The target was ribosomal silencing factor RsfS from a Bacteroidales bacterium: MAKRIRKDKKTAQELLNIIIEAADEKKAQNIVALDLTPFETRVCDYFVICHADTTIQIESIVENIQVKTKKELNDAPFSVEGKQNSYWVILDYVNIVVHVMQTQAREYYELEKLWADAAIVKPKNVV

The starting design was an 89-residue minibinder: GKTFRERIKEFLEEQGKKNPKYRDIAEELIKAIDEIDDDGPDVPKEIMAALAKIAREGAEKNPELREFFKALIRAMYRVAAKNMPPELQ

Folding the sequences together gives this model.
């Protein structure tokens, strides 16, 4: 029985929305959320992928995501990887994994193609 | 320094040592990685794409190895994020 969701913690959808909003505030480009929930063997429920042109912008995006998720939901990532060089930083919230990448890293790895069968989640009020 | 390939092989070796039921699949994946051409300009990208496909299909077909394949997917992204390919410098 899955009892890991706290009563005062909102659904993965709320966490997802706050992550996207925080990235947008710091001008992350081409923010995409991939819905993995239909896959029983999924590594997590959602991937969020976005990019920026400089390491300073990536650091700003990463910091704002952590600040807002802590402030709004009292939620912190299980781990943060890649901050040393900030060409690709991964914020692992367990159910949501966030990829904040330099533009050329995103173009090189093409993560969206690897998961092309996943539906794209639209932010709230987007059609 | 260590390449993306070397770091993934280290992860696979550690998984096989940590849990004997993963030893055979870890050895198979190490062999598969070694067969990818080292001289290609897109080797880290090619390894990642191949391993992601194998891990997704393997987790569907082999429930007993599901957690191993999930850990592999997370390890691949972690290693890639930490190890900028020379092509991107």
């Amino acid at each position: 029985m899955a009892k890991r969701i706290r009563k005062d913690k909102k659904t993965a959808q709320e966490l997802l929305n706050i992550i996207i909003e925080a990235a947008d505030e710091k001008k992350a480009q081409n923010i995409v959320a991939l819905d993995l929930t239909p896959f029983e063997t999924r590594v997590c429920d959602y991937f969020v992928i976005c990019h920026a042109d400089t390491t300073i912008q990536i650091e700003s995006i990463v910091e704002n995501i952590q600040v807002k998720t802590k402030k709004e939901l009292n939620d912190a990532p299980f781990s943060v990887e890649g901050k040393q060089n900030s060409y690709w930083v991964i914020l692992d919230y367990v159910n949501i994994v966030v990829h904040v990448m330099q533009t050329q890293a995103r173009e090189y790895y093409e993560l969206e193609k690897l998961w092309a069968d996943a539906a794209i989640v639209k932010p709230k009020n987007v059609v | 320094g260590k390449t993306f390939r070397e770091r993934i092989k280290e992860f696979l070796e550690e998984q096989g040592k940590k849990n004997p039921k993963y030893r055979d699949i870890a050895e198979e994946l190490i062999k598969a990685i070694d067969e990818i051409d080292d001289d290609g300009p897109d080797v880290p990208k090619e390894i990642m794409a191949a391993l992601a496909k194998i891990a997704r299909e393997g987790a569907e077909k082999n429930p007993e190895l599901r957690e191993f394949f999930k850990a592999l997917i997370r390890a691949m992204y972690r290693v890639a994020a930490k190890n900028m390919p020379p092509e991107l410098q």

The site centred on a largely hydrophobic patch of the target, formed by strand residues Phe47, Trp88, Ile90 and His99, helical residues Tyr108, Tyr109, Leu111 and Leu114, and loop residues Val43, Tyr87 and Trp115. Acidic Glu81, Asp92 and Asp117 offered charged partners. The binder covered this surface with helices 3 and 4 and its final loop. Every structure and binding effect described here was computed, and none was measured.

The first round changed arginine 56 to tyrosine in binder helix 3. The arginine had formed a salt bridge with target Asp117, hydrogen-bonded to the Leu114 backbone and rested on Trp115. What the swap produced was much weaker predicted binding. Tyrosine kept only the Trp115 contact, and other contacts rearranged. Aromatic packing apparently could not replace the two polar links.

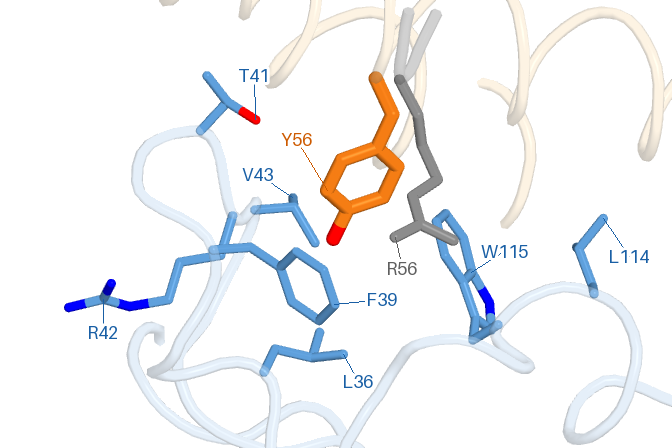
Arginine 56 to tyrosine near target Leu114 and Trp115, with the old side chain gray, the new one orange and target residues blue. Throughout, dashed lines are the polar contacts of just the one model drawn; only those that persist from model to model count as bonds in the text.

Round two paired glutamate 87 to aspartate with leucine 88 to alanine in the final loop. The glutamate had grazed target Tyr108, while the leucine lay against Tyr87, Gln104 and Tyr108, its backbone bonding to Gln104. Predicted affinity following these swaps turned out lower. Neither shorter residue held a steady contact. Lost leucine packing was a plausible cause, though the two effects could not be separated.

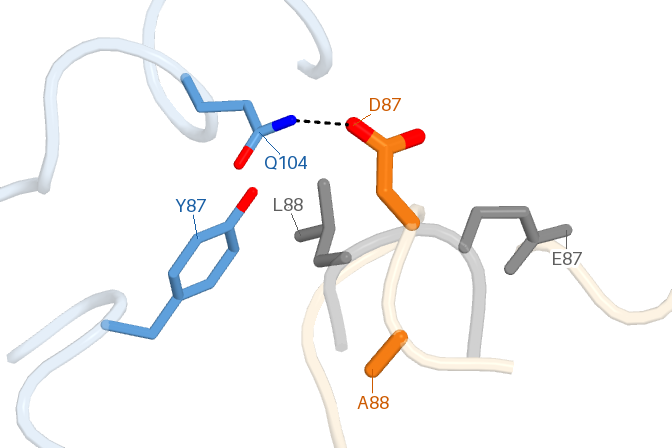
Glutamate 87 to aspartate and leucine 88 to alanine by target Tyr87 and Gln104, with the old binder overlaid on the new pose.

Next came arginine 78 to glycine in helix 4, removing a side chain that leaned on target Glu81. The result was likely on par with the running best. Glycine only brushed Glu81 and Ile90, suggesting that the arginine's contact had been worth little.

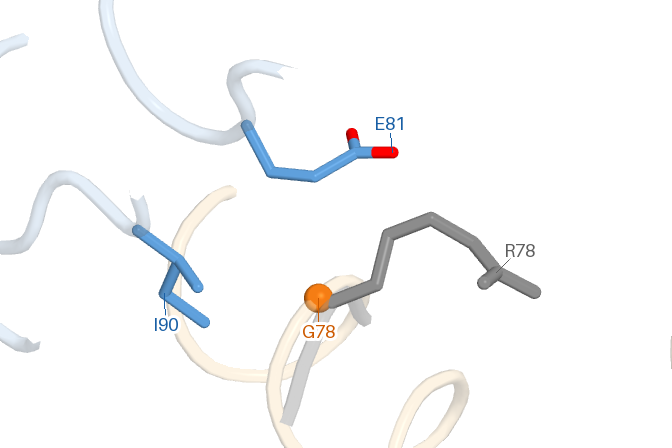
Arginine 78 to glycine beside target Glu81 and Ile90.

Round four combined lysine 45 to glutamate in helix 3 with leucine 88 to valine. Both old residues had touched target Tyr108, and the leucine also reached Tyr87 and Gln104. The pair likely made the binder looser than the running best. Glutamate lay against target Tyr108 and Tyr109, valine retained only Tyr87, and binder Pro85 lost contact with Tyr87 and Tyr108. Either the charge reversal or a less well seated loop could have been responsible.

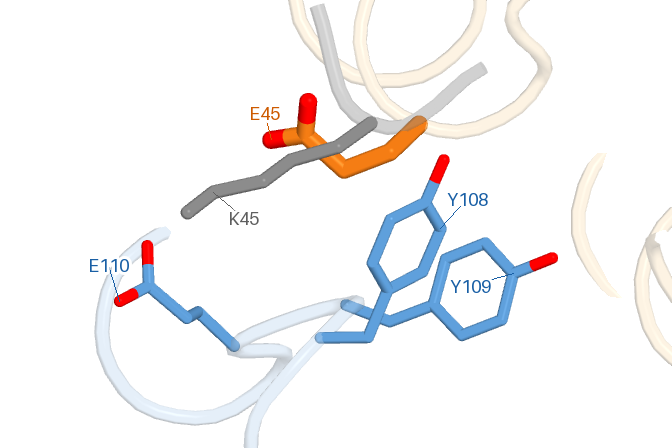
Lysine 45 to glutamate near target Tyr108, Tyr109 and Glu110.

Round five changed alanine 49 to lysine, at a helix 3 position in faint contact with target Leu114. The swap seemed to leave predicted affinity where it was. Lysine made fuller contact with Leu114, so extra contact alone did not guarantee a gain.

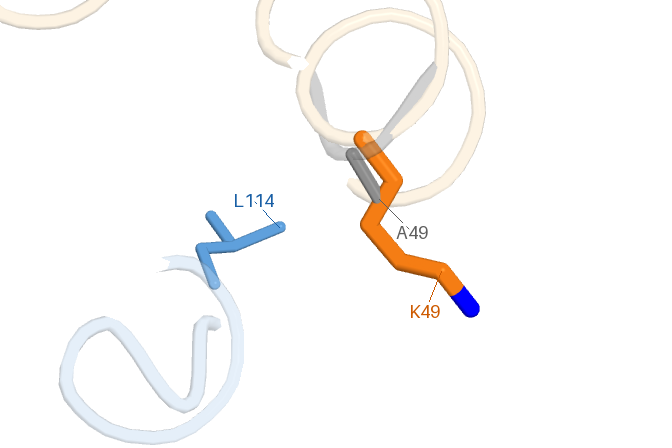
Alanine 49 to lysine beside target Leu114.

In the final loop, methionine 84 to arginine replaced a residue resting on target Tyr87. What this produced was essentially unaltered binding in the prediction. Arginine rested on the same ring, its long, flexible stem probably standing in for methionine.

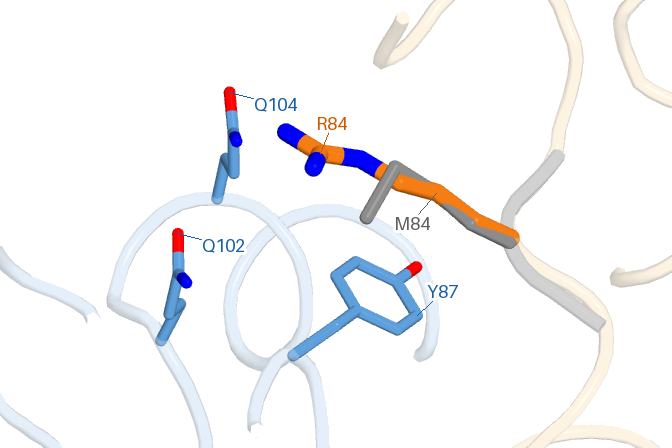
Methionine 84 to arginine near target Tyr87, Gln102 and Gln104.

Round seven joined alanine 49 to glycine with lysine 82 to phenylalanine. The alanine had skimmed target Leu114; the lysine, in helix 4, made a salt bridge with Glu81 and a backbone hydrogen bond to Asn85. Computed affinity turned out about the same. Glycine still skimmed Leu114, and phenylalanine kept the backbone bond. The lost salt bridge therefore looked dispensable, as surface charge pairs often are when water competes for them.

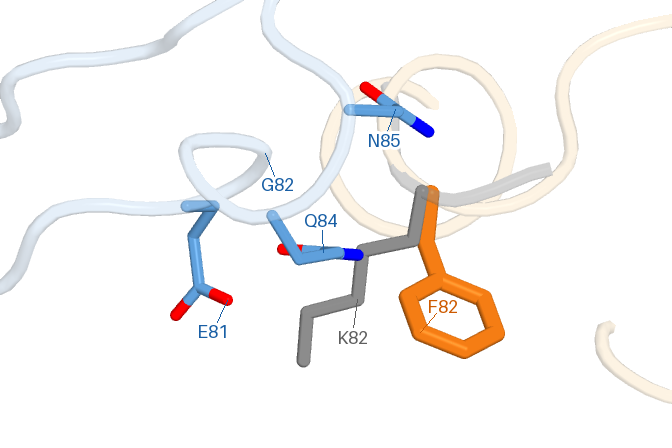
Lysine 82 to phenylalanine near target Glu81 and Asn85.

Round eight tried glutamate 60 to alanine in helix 3, where the glutamate just reached target Thr41. This binder was expected to roughly match the running best. Alanine kept the same marginal contact, implying little role for the charge.

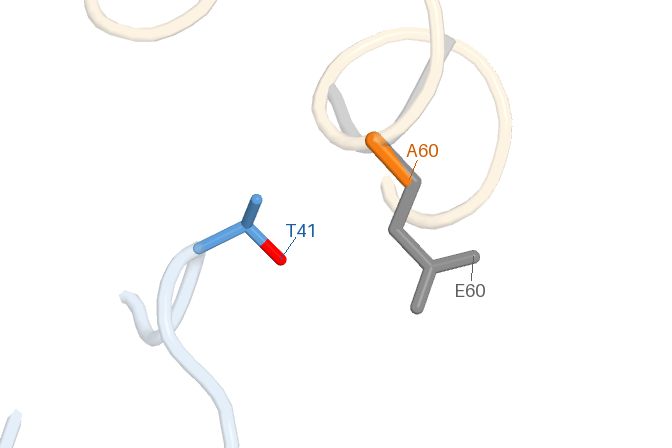
Glutamate 60 to alanine beside target Thr41.

Alanine 80 to leucine followed, in helix 4. The alanine had nestled against target Trp88 and Tyr109, with a backbone hydrogen bond to Tyr87. The swap likely made for a looser binder. Leucine preserved those contacts, while helix 3 gained others and binder Arg66 left target Thr41. The extra bulk may have shifted how the helices sat, although the contacts gave no clear explanation.

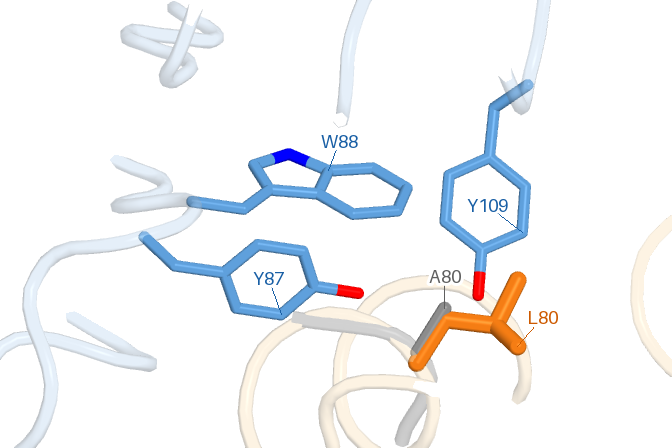
Alanine 80 to leucine among target Tyr87, Trp88 and Tyr109.

Round ten changed proline 44 to asparagine in helix 3 and phenylalanine 69 to tyrosine in helix 4. The proline had lightly touched target Tyr108 and Tyr109, and the phenylalanine had no lasting target contact. The pair appeared to leave predicted affinity higher, and both swaps entered the running best. Binder Asn44 settled against both target tyrosines and made a backbone hydrogen bond to Tyr108, while binder Tyr69 still had no steady target partner. That pointed toward position 44, but neither swap was tested alone.

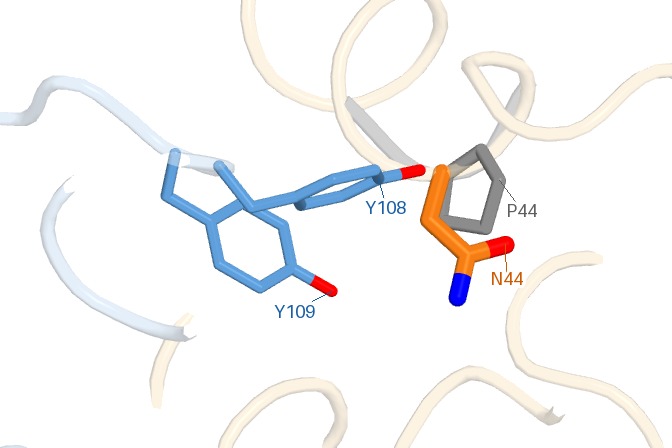
Proline 44 to asparagine beside target Tyr108 and Tyr109.

On that new background, proline 85 to glycine removed a ring in the final loop that lay against target Tyr87 and Tyr108. What it produced was far weaker modelled binding. Glycine merely brushed target Asn85 and Tyr87, and binder Asn44 lost its hold on Tyr108 and Tyr109, although other contacts formed. Proline restricts the backbone whereas glycine frees it, so the loop probably lost shape as well as packing.

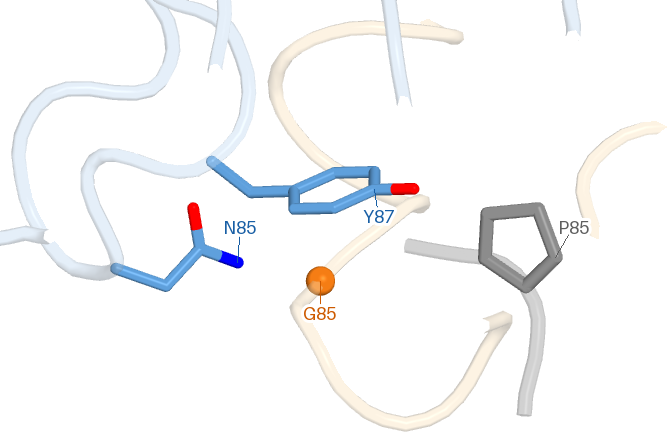
Proline 85 to glycine near target Asn85 and Tyr87, with the old binder overlaid on the new pose.

Round twelve made two loop swaps, proline 41 to valine and glutamate 87 to isoleucine. The proline's backbone had hydrogen-bonded to target Tyr108, which the glutamate grazed. Predicted affinity turned out lower. Neither replacement engaged the target steadily, and binder Asn44 and Lys45 also lost their backbone bonds to Tyr108. The proline may have organized that stretch, though the isoleucine's share remained unknown.

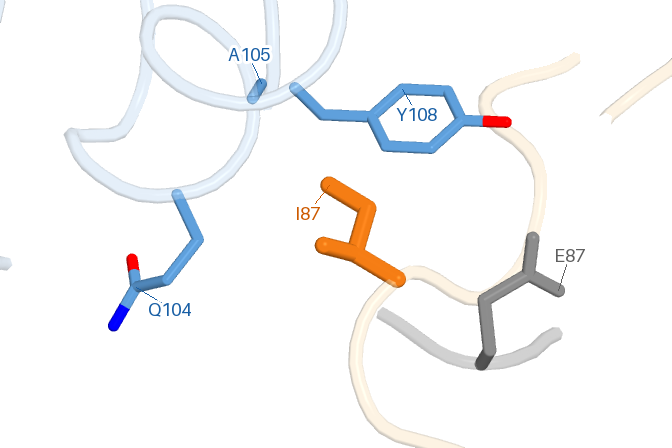
Glutamate 87 to isoleucine near target Gln104, Ala105 and Tyr108.

Methionine 84 to phenylalanine revisited the loop position resting on target Tyr87. The result was likely a poorer binder than the running best. Phenylalanine kept that contact and added target Ala105 and Tyr109, but binder Pro85 came away from Tyr87. Since flexible arginine had been tolerated here, the rigid ring perhaps crowded its neighbour.

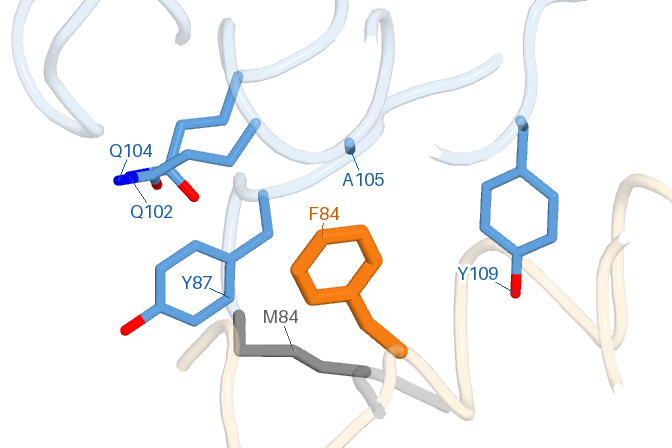
Methionine 84 to phenylalanine near target Tyr87, Ala105 and Tyr109.

Round fourteen combined alanine 49 to lysine with alanine 81 to glycine. The first alanine had skimmed target Leu114, and the second, in helix 4, sat against Trp88 and Ile90. Together the swaps likely made the binder far looser. No reliable bound arrangement emerged, so new contacts could not be read. Because Lys49 had been harmless in the starting design, suspicion fell on glycine, which removed a packing methyl group and tends to destabilize helices.

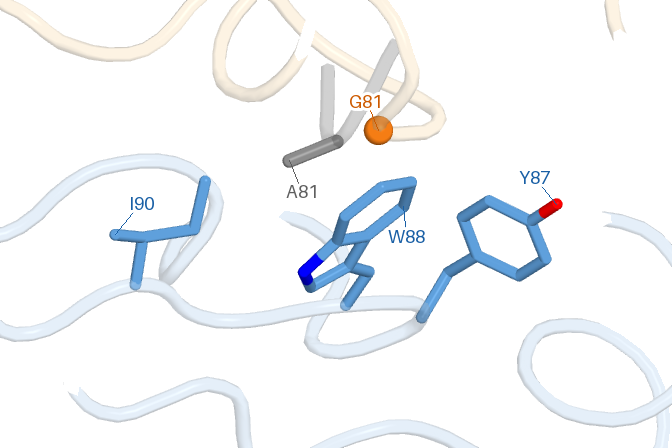
Alanine 81 to glycine near target Tyr87, Trp88 and Ile90, with the variant overlaid on the earlier design's pose.

Glutamate 87 to glutamine then neutralized a loop residue at the fringe of target Tyr108. This seemed to leave computed affinity about where it was. Glutamine kept the same light touch, suggesting that the negative charge was unnecessary.

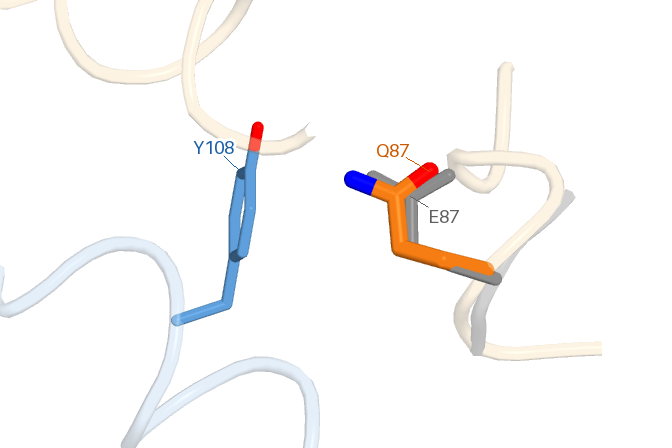
Glutamate 87 to glutamine beside target Tyr108.

Round sixteen paired arginine 74 to leucine in helix 4 with leucine 88 to lysine. The arginine had made a salt bridge with target Asp92 and hydrogen bonds to the Val43 and Val94 backbones, but also lay against positively charged target Arg4. The old leucine had touched target Tyr87, Gln104 and Tyr108. What the pair produced was much the same predicted binding. Binder Leu74 kept only packing against target Arg4 and Val43, and binder Lys88 only against Gln104. Relief of charge repulsion may have offset the lost contacts.

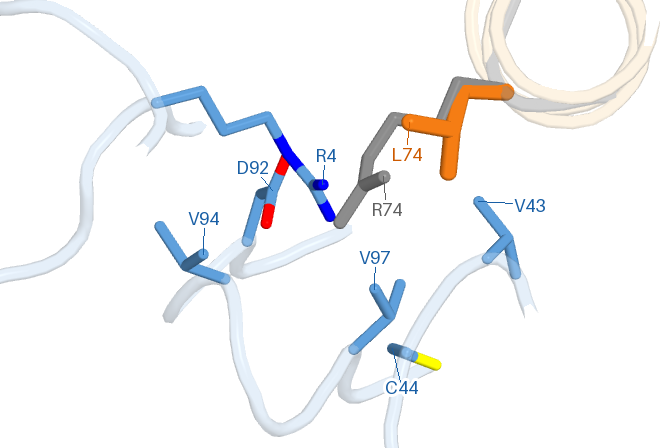
Arginine 74 to leucine near target Arg4, Val43, Asp92 and Val94.

Round seventeen changed tyrosine 77 to phenylalanine in helix 4. The tyrosine had sat among target Phe47, Trp88, His99 and Leu111, hydrogen-bonding to Trp115. Predicted affinity turned out higher, and the swap was kept. Phenylalanine held the same neighbours and now packed against Trp115. Burying a hydroxyl costs its interactions with water, and in this greasy pocket the hydrogen bond probably had not repaid that cost.

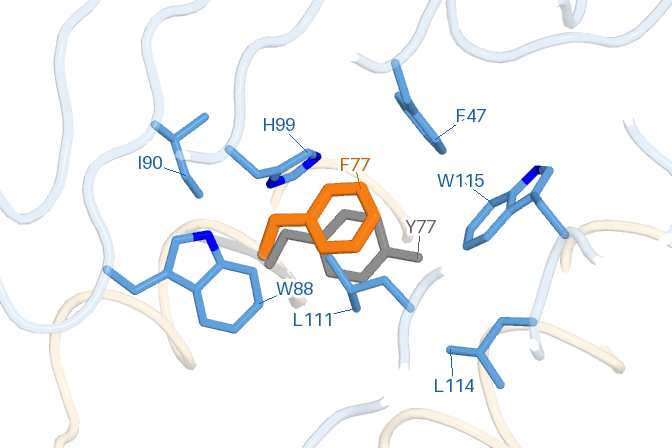
Tyrosine 77 to phenylalanine among target Phe47, Trp88, His99, Leu111 and Trp115.

The best design overall carried proline 44 to asparagine, phenylalanine 69 to tyrosine and tyrosine 77 to phenylalanine. It was predicted to bind far better than the start, with a confidently modelled interface.

Its sequence was: GKTFRERIKEFLEEQGKKNPKYRDIAEELIKAIDEIDDDGPDVNKEIMAALAKIAREGAEKNPELREFYKALIRAMFRVAAKNMPPELQ

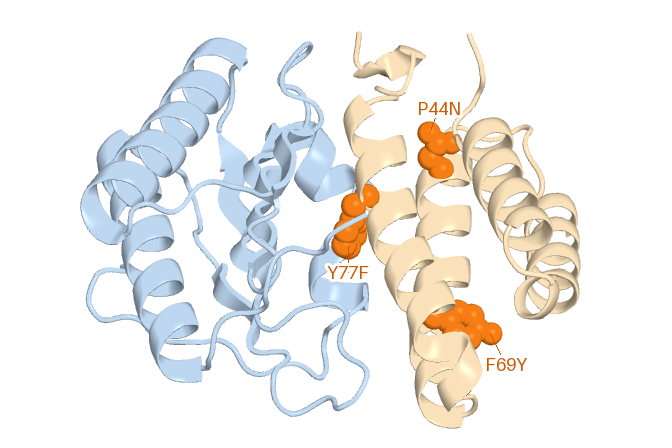
The final complex, with the target pale blue, the binder pale orange and side chains that differ from the start as orange spheres.

Against this target, the predictions favored a nonpolar aromatic ring at binder position 77, with alanines at 80 and 81 fitting closely against target Trp88. Binder Met48 and Ile73 added hydrophobic packing but were never varied. Arginine was preferred at 56, where it linked target Asp117 and the Leu114 backbone. Around target Tyr87, Tyr108 and Tyr109, the favored binder had a flexible side chain at 84, proline at 85 and, on the evidence of paired swaps only, Pro41 and Asn44, the latter accompanied by Tyr69.

The predictions discouraged tyrosine at 56, extra bulk at 80, a rigid ring at 84, and glycine at 85 and probably 81. Shortening binder Leu88 was also suspect, although lysine there was tolerated in one pairing. Binder positions 49, 60, 78 and 82 accepted changes with little predicted effect, as did 87 when given glutamine.